Editing a nanobody against a Leptomonas DUF306 protein

The target is a DUF306 domain-containing protein from Leptomonas.

Target sequence: MKMSILFDKYNVEEFDSAPFTEHATVVFTKGEIGMMGLHAKVANVMSGDLHDQNHVLKGLVISTMMYGTETQMELERALSHGCDSGMAYKLRGGKVTLTTDSHTIVLTPQ

Starting nanobody, numbered sequentially along the chain: QVQLQESGGGLVQPGGSLRLSCAASGTSTRLEDLGWYRQAPGKERELVASITDSNDTDYAESVEGRFTISRDNVKNTLYLQMNSLKPEDTAMYYCRDYDTMSWGQGTQVTVSS

Backbone model:
């Protein structure tokens, strides 16, 4: 499995096994060799570059400073922390599941 | 931007074979990592097979041993050889260029007795 299979535009479908009812998007793009660009839009725009180490995504993400709903802010914190500490990824049925130390996020292609 | 065009779909009996092709076009197009996806009516799109620019391949469990992904870098063409076809393989098949996030328009495969 190679990180390039993640390159797509996604909606956030689930957060911690529950439907995510806010509109939120995640885009993975090709970056420099061994890197993948992240662009997420929840309440804030979050951007960063991730590398893949044994099927775990990790990297630095920066964000705008806007307030959203508590549900939006929780997802943003999970993404930010997940990128910092590591997010395992799995592609199944076109959906990407990101698993952090404390959260799961399910992405579906737009 | 690359343009992708699938071909080779059709109606086939269970146990039959088809070979799908995906031709890439565009000025000075160089393909790296590619994949085949499929989507049946009422179902989510799923990855069938992927291939890297160095010919490392990966397959969905449901098609392992029956389908073979391959590529011709001179012709900029991606292939999917589908053998031992089953009714559950019925779907619209799409090729994917990961680097540009491009999809083809799809080719229909129908397996019916």
């Amino acid at each position: 499995m190679k990180m390039s299979i993640l390159f797509d535009k996604y909606n956030v479908e689930e957060f911690d096994s529950a439907p995510f009812t806010e509109h939120a998007t995640v885009v993975f793009t090709k970056g420099e060799i061994g890197m993948m660009g992240l662009h997420a839009k929840v309440a804030n725009v979050m951007s960063g570059d991730l590398h893949d180490q044994n099927h775990v995504l990790k990297g630095l993400v920066i964000s705008t400073m806007m307030y959203g709903t508590e549900t939006q802010m929780e997802l943003e914190r999970a993404l930010s922390h997940g990128c910092d500490s590591g997010m395992a990824y799995k592609l199944r049925g076109g959906k990407v599941t990101l698993t952090t130390d404390s959260h799961t996020i399910v992405l579906t292609p737009q | 931007q690359v343009q992708l065009q699938e071909s080779g779909g059709g109606l086939v009996q269970p146990g039959g074979s088809l070979r799908l092709s995906c031709a890439a076009s565009g000025t000075s197009t160089r393909l790296e990592d590619l994949g085949w996806y499929r989507q049946a009516p009422g179902k989510e799109r799923e990855l069938v097979a992927s291939i890297t620019d160095s010919n490392d391949t990966d397959y969905a469990e449901s098609v392992e041993g029956r389908f073979t992904i391959s590529r011709d870098n001179v012709k900029n063409t991606l292939y999917l050889q589908m053998n031992s076809l089953k009714p559950e393989d019925t779907a619209m098949y799409y090729c994917r260029d990961y680097d540009t996030m491009s999809w083809g328009q799809g080719t229909q495969v129908t397996v019916s007795s």

All structures and binding changes here are computed predictions, not measurements.

Q: Categorise the binder edits T52Y and S54D, made together: affinity-enhancing, affinity-reducing or affinity-neutral?

A: Affinity-enhancing, by prediction, and this variant becomes the running best. In CDR2, Thr52 rests against target Lys2, whereas the larger Tyr52 also reaches target Met1. Position 54 has no stable contact before or after, and binder Asp33 loses its salt bridge to target Lys2. The ring's wider coverage probably helps, though the edits are not tested separately.

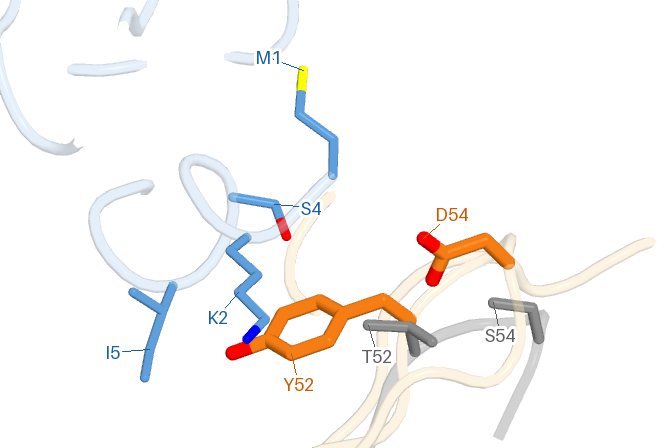
T52Y and S54D near target Met1, Lys2, Ser4 and Ile5, with old side chains gray, new ones orange and target residues blue. These views use one predicted model apiece and draw its polar contacts as dashes; a bond that most other predictions lack is treated as absent in the text.

Q: Is the variant adding T29S and D56S a stronger binder than the running best?

A: Yes, it is predicted to be stronger, and both edits carry forward. CDR1 position 29 makes no lasting contact either way, while CDR2 position 56 only grazes target Lys2 as aspartate or serine. These contacts do not explain the gain.

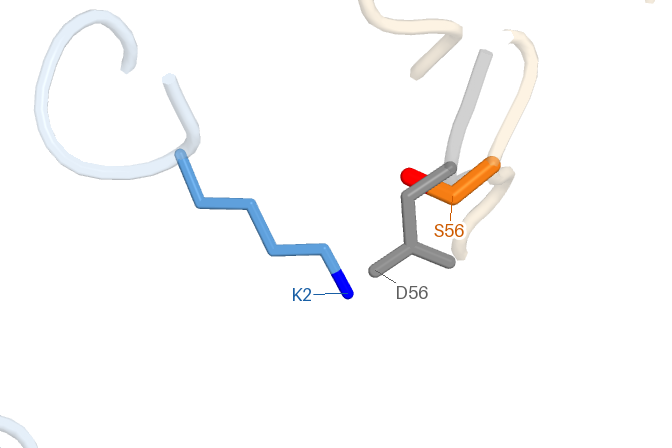
D56S beside target Lys2.

Q: What happens to affinity for the target when S50R and Y52V are introduced?

A: Predicted affinity falls sharply, and neither edit is kept. In CDR2, Ser50 only brushes target Ile5, whereas Arg50 lies against it and hydrogen-bonds to the target backbone at Ile5 and Phe7. Val52 meets target Ile5 instead of Met1 and Lys2, and the binder sits differently. The new bonds apparently cannot make up for the arrangement lost.

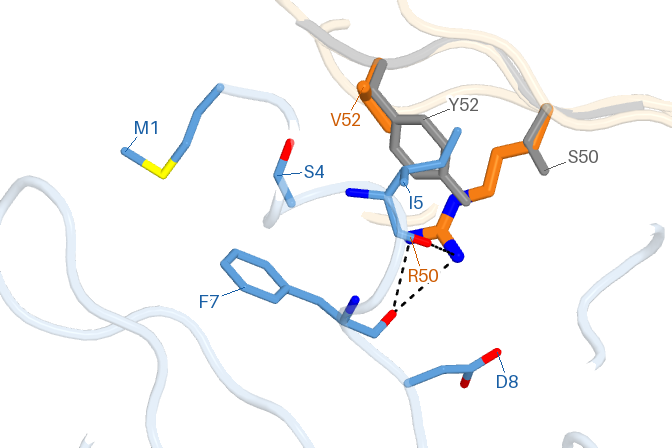
S50R and Y52V near target Met1, Ile5 and Phe7, with the old binder laid onto the new pose.

Q: Would you expect Y52E with Y98V to loosen this binder's hold on the target?

A: Yes, the modelled hold loosens greatly, so the running best stands. Tyr52 covers target Met1 and Lys2, and Tyr98 in CDR3 lies against the target's helical Ser4 and Ile5. With both rings removed, the variant cannot be placed reliably, leaving its contacts unknown.

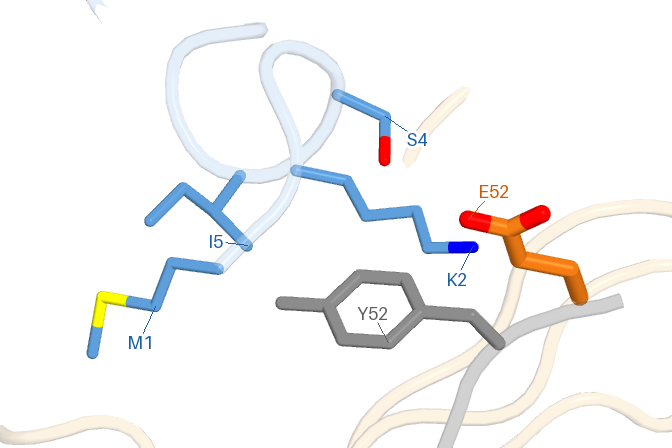
Y52E with target Met1, Lys2, Ser4 and Ile5.

Q: True or false: the variant with E32S and D53S binds less tightly than the running best does.

A: False; it is predicted to bind more tightly and becomes the running best. Ser32 in CDR1 gives up Glu32's salt bridge to target Lys30, position 53 in CDR2 has no stable contact either way, and framework Glu44 gains contact with target Gly93. The bridge seems dispensable. Removing two negative charges might ease repulsion within these acidic loops, but the contacts give no clear reason.

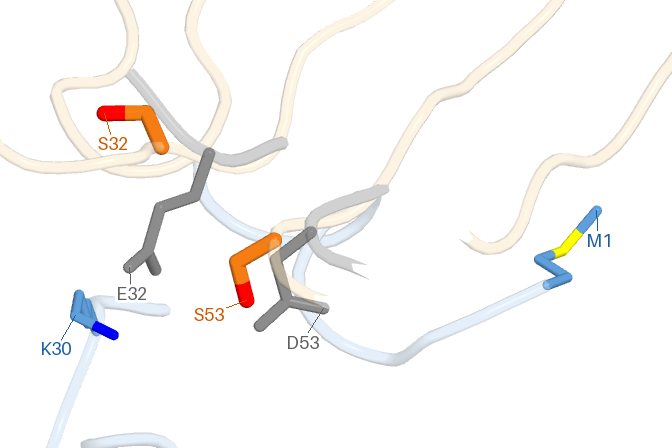
E32S and D53S with target Met1 and Lys30.

Q: Is Y52L with Y98W affinity-enhancing, affinity-reducing or affinity-neutral?

A: Strongly affinity-reducing in the model, and the pair is dropped. In the running best, Tyr52 touches target Met1 and Lys2 and hydrogen-bonds to the latter's backbone. Leu52 retains only the packing with that lysine, and binder Asp58 loses its hydrogen bond to the target's Met1 backbone. Trp98 adds contact with target Phe7 and a bond to the target's Ile5 backbone, while binder Met101 reaches target Thr29. The CDR2 losses seem to outweigh these additions.

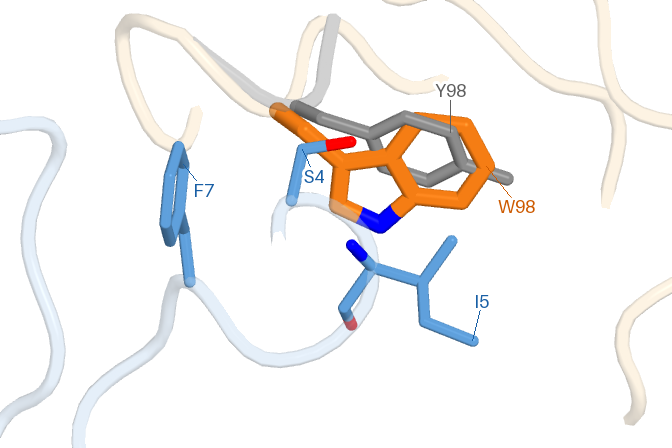
Y98W beside target Ser4, Ile5 and Phe7.

Q: Is the variant with Y52D and M101F a stronger binder than the running best?

A: No, it is predicted to be far weaker and is set aside. Asp52 holds none of the tyrosine's contacts, and binder Asp54 loses the salt bridge it makes to target Lys2 in the running best. In CDR3, Phe101 keeps methionine's contacts with target Phe7 and Asp8 and adds Lys9, while binder Tyr98 also reaches target Phe7. Again, extra CDR3 contact appears to be no substitute for Tyr52.

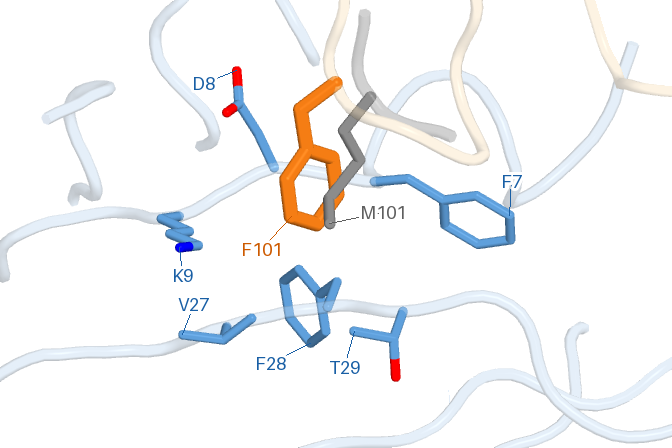
M101F near target Phe7, Asp8 and Lys9.

Q: What happens to affinity when D33E and D54E enter the binder?

A: Computed affinity falls, so both aspartates stay. Each edit keeps the charge but adds a methylene group. Glu33 in CDR1 still hydrogen-bonds to target Ser4 but no longer nestles against it, and Glu54 loses the salt bridge to target Lys2. Length therefore seems to matter at one or both sites.

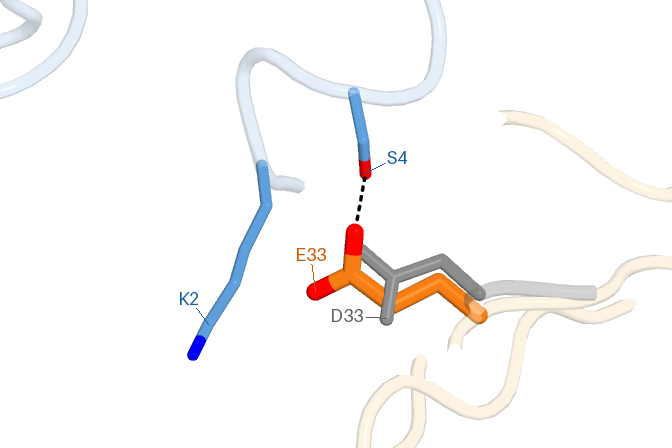
D33E with target Lys2 and Ser4.

Q: Would you expect R30D with Y98E to loosen the binder's hold?

A: No, the predicted hold is about unchanged, and the running best remains. Arg30 in CDR1 only skims target Lys30, and Asp30 has no stable partner. Glu98 keeps contact with target Ser4 but not Ile5, suggesting that an aromatic ring is not essential here.

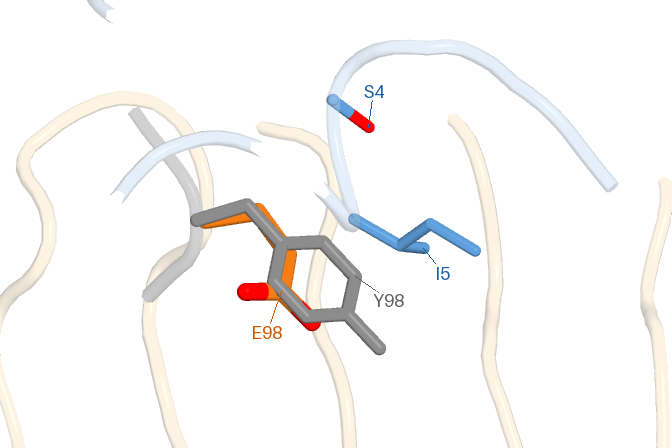
Y98E beside target Ser4 and Ile5.

Q: True or false: the variant with Y52D and Y98W binds less tightly than the running best does.

A: True, it is predicted to bind much less tightly and is discarded. Asp52 touches target Lys2 and forms a salt bridge with it, but loses the backbone bond and the contact with target Met1. Binder Asp58 also loses its bond to that methionine's backbone. Trp98 keeps the contacts with target Ser4 and Ile5, and binder Met101 gains target Thr29. Charge pairing looks like a poor replacement for the tyrosine at 52.

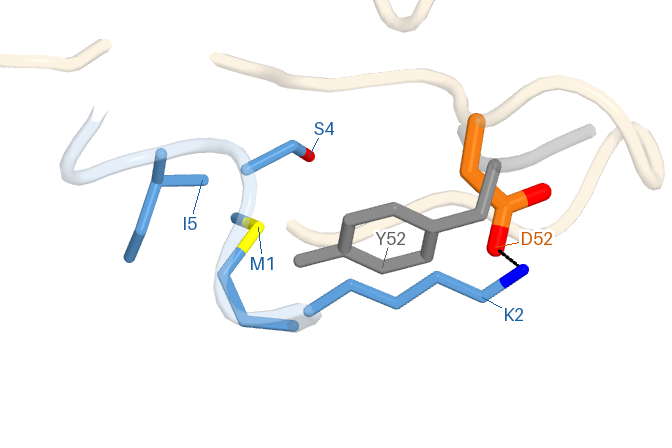
Y52D with target Met1, Lys2, Ser4 and Ile5.

Q: Categorise D33T with D99Y: affinity-enhancing, affinity-reducing or affinity-neutral?

A: Heavily affinity-reducing, as computed, and neither edit carries forward. Asp33 hydrogen-bonds to target Ser4, and Asp99 in CDR3 sits against target Lys30. The variant has no trustworthy placement, so the effects of lost charge and changed shape cannot be separated.

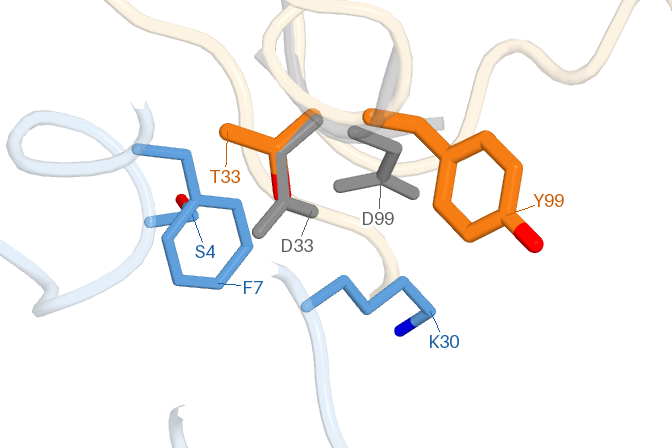
D33T and D99Y near target Ser4, Phe7 and Lys30, with the variant laid onto the earlier design's pose.

Q: Is the variant with D33L and S56A a stronger binder than the running best?

A: No, it is modelled as far weaker and is not kept. In the running best, Asp33 hydrogen-bonds to target Ser4, and Ser56 to target Lys2. Leucine and alanine side chains cannot form such bonds, a plausible cause, although the variant's position is too uncertain to show its contacts.

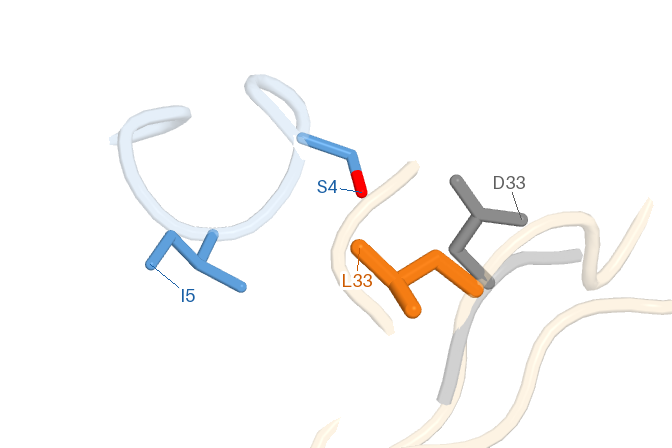
D33L near target Ser4 and Ile5, with the variant laid onto the earlier design's pose.

Q: What happens to affinity when D54I and D58A are introduced?

A: Predicted affinity falls steeply, and the running best stands. Ile54 cannot form the salt bridge to target Lys2. Asp58 in CDR2 leans on target Met1 and bonds to its backbone, whereas Ala58 hardly reaches it. Binder Glu44 also leaves target Gly93. Losing polar anchors on the first residues of the target is the likely cost.

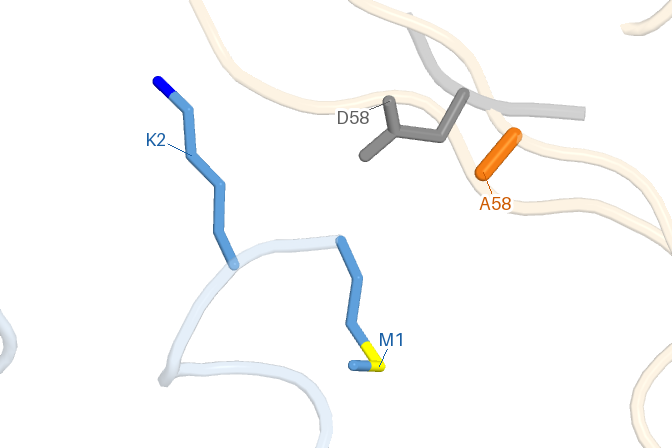
D58A beside target Met1 and Lys2.

Q: Would you expect D54S with Y98I to loosen the binder's hold?

A: No, the computed hold is much the same, and the edits are not adopted. Ser54 replaces the salt bridge to target Lys2 with a hydrogen bond, and Ile98 touches target Ser4 but not Ile5. Framework Leu47 gains contact with target Met1 as binder Tyr52 loses it, and binder Glu44 leaves target Gly93. A small, neutral polar residue may be enough at 54.

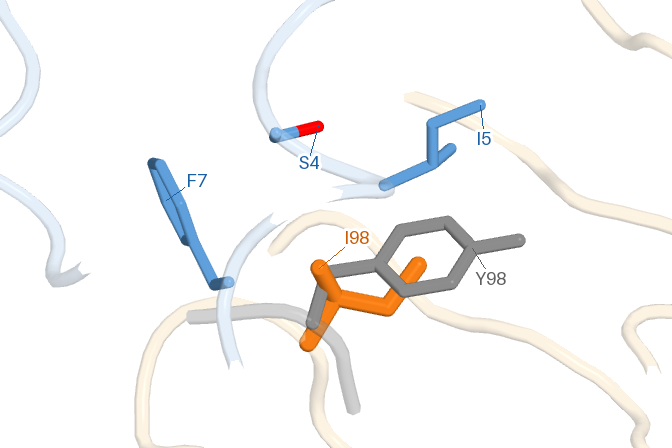
Y98I with target Ser4, Ile5 and Phe7.

Q: True or false: the variant with Y52E and Y98L binds less tightly than the running best does.

A: True, predicted binding is far weaker, and both tyrosines stay. Glu52 merely rests against target Lys2, while binder Asp54 and Asp58 lose their polar links to target Lys2 and Met1. Leu98 keeps target Ser4 and loses Ile5. Other variants tolerate that same loss at 98, so suspicion falls on Y52E.

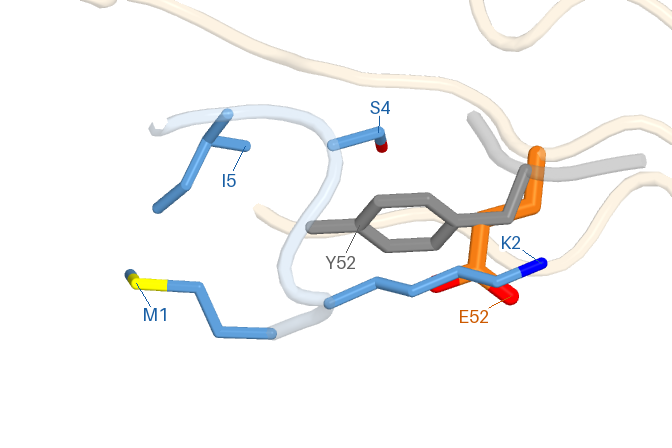
Y52E near target Met1, Lys2, Ser4 and Ile5.

Q: Is Y52E with M101G affinity-enhancing, affinity-reducing or affinity-neutral?

A: Strongly affinity-reducing, by prediction, so the pair is dropped. The edits remove the ring covering target Met1 and Lys2 and the side chain lying against target Phe7 and Asp8. No dependable arrangement emerges, perhaps because two parts of the interface lose packing at once.

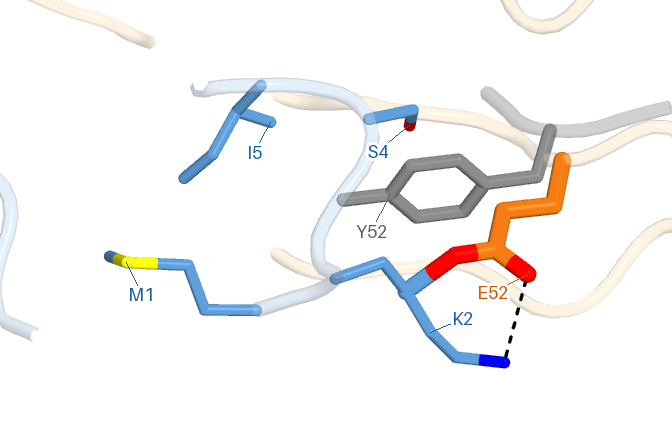
Y52E alongside target Met1, Lys2, Ser4 and Ile5.

Q: Is the variant with L34M and Y52T a stronger binder than the running best?

A: No, it is computed to be much weaker and is set aside. CDR1 position 34 has no stable target contact with either residue. Restoring Thr52 leaves only packing against target Lys2, without the backbone bond or the reach to target Met1, and binder Asp54 loses its salt bridge. This supports a role for Tyr52, though an internal effect of Met34 cannot be excluded.

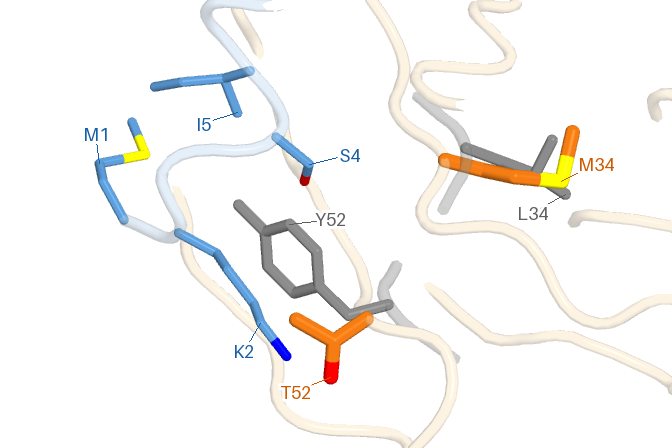
L34M and Y52T with target Met1, Lys2, Ser4 and Ile5.

Q: What happens to affinity when D33S and R96H are introduced?

A: Modelled affinity falls a long way, and neither edit is kept. Ser33 only grazes target Ser4, where Asp33 forms a hydrogen bond. Arg96 in CDR3 bonds to the backbone of target Phe7 and pairs with target Asp8, while the shorter, mostly uncharged His96 does neither. Either loss could contribute.

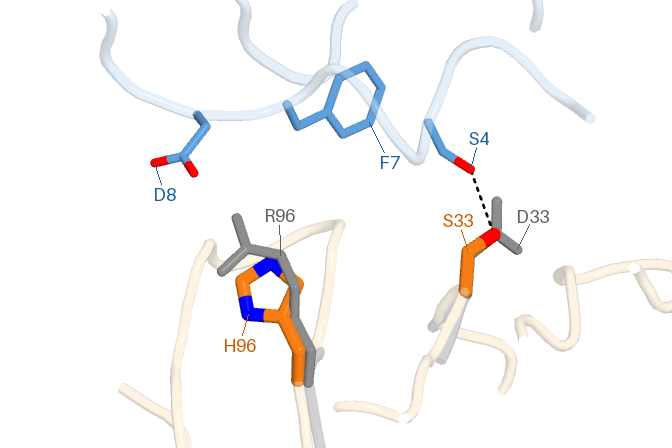
D33S and R96H with target Ser4, Phe7 and Asp8.

Q: Would you expect D33S with Y98I to loosen the binder's hold?

A: Yes, the predicted hold loosens greatly, and the running best remains. Ser33 again loses the bond to target Ser4, Ile98 gives up target Ile5, and binder Tyr52 slips off target Met1. The latter two changes also occur with D54S and Y98I at little net cost, which points to D33S.

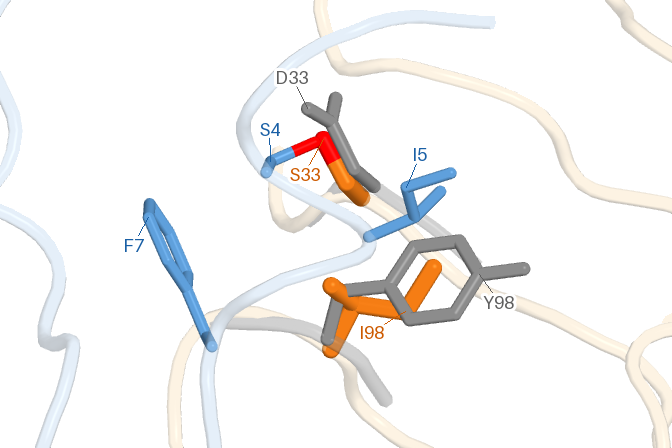
D33S and Y98I with target Ser4, Ile5 and Phe7.

The best design overall carries T29S, E32S, T52Y, D53S, S54D and D56S. It is predicted to bind far better than the starting nanobody, and its interface is modelled with confidence.

Final sequence: QVQLQESGGGLVQPGGSLRLSCAASGTSSRLSDLGWYRQAPGKERELVASIYSDNSTDYAESVEGRFTISRDNVKNTLYLQMNSLKPEDTAMYYCRDYDTMSWGQGTQVTVSS

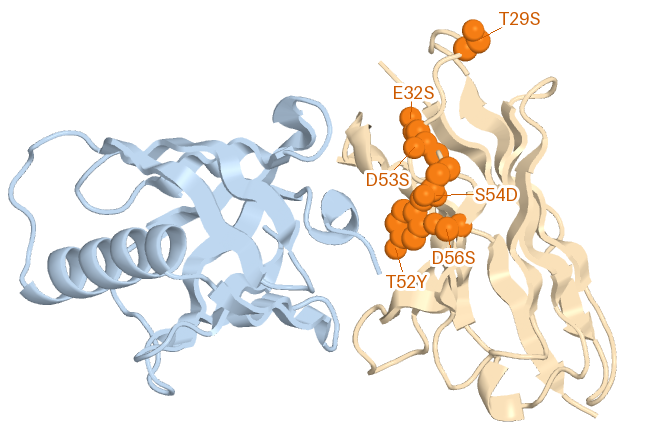
The whole final complex, with the target pale blue, the binder pale orange and side chains that differ from the start as orange spheres.

The predictions favor a binder whose CDR2 grips target Met1 and Lys2. That calls for tyrosine at 52, offering both a broad ring and a hydrogen bond, supported by short polar residues: aspartate or perhaps serine at 54, serine at 56 and aspartate at 58. They also favor keeping Asp33 against target Ser4, Arg96 and Met101 against target Phe7 and Asp8, and Asp99 beside target Lys30, although paired edits leave each one's share uncertain. Position 98 appears more tolerant, and a salt bridge from position 32 seems unnecessary. The predictions argue against replacing Tyr52 or Asp33, exchanging the polar CDR2 contacts for hydrophobic side chains, or relying on larger CDR3 aromatics to make up for lost contact at the start of the target chain.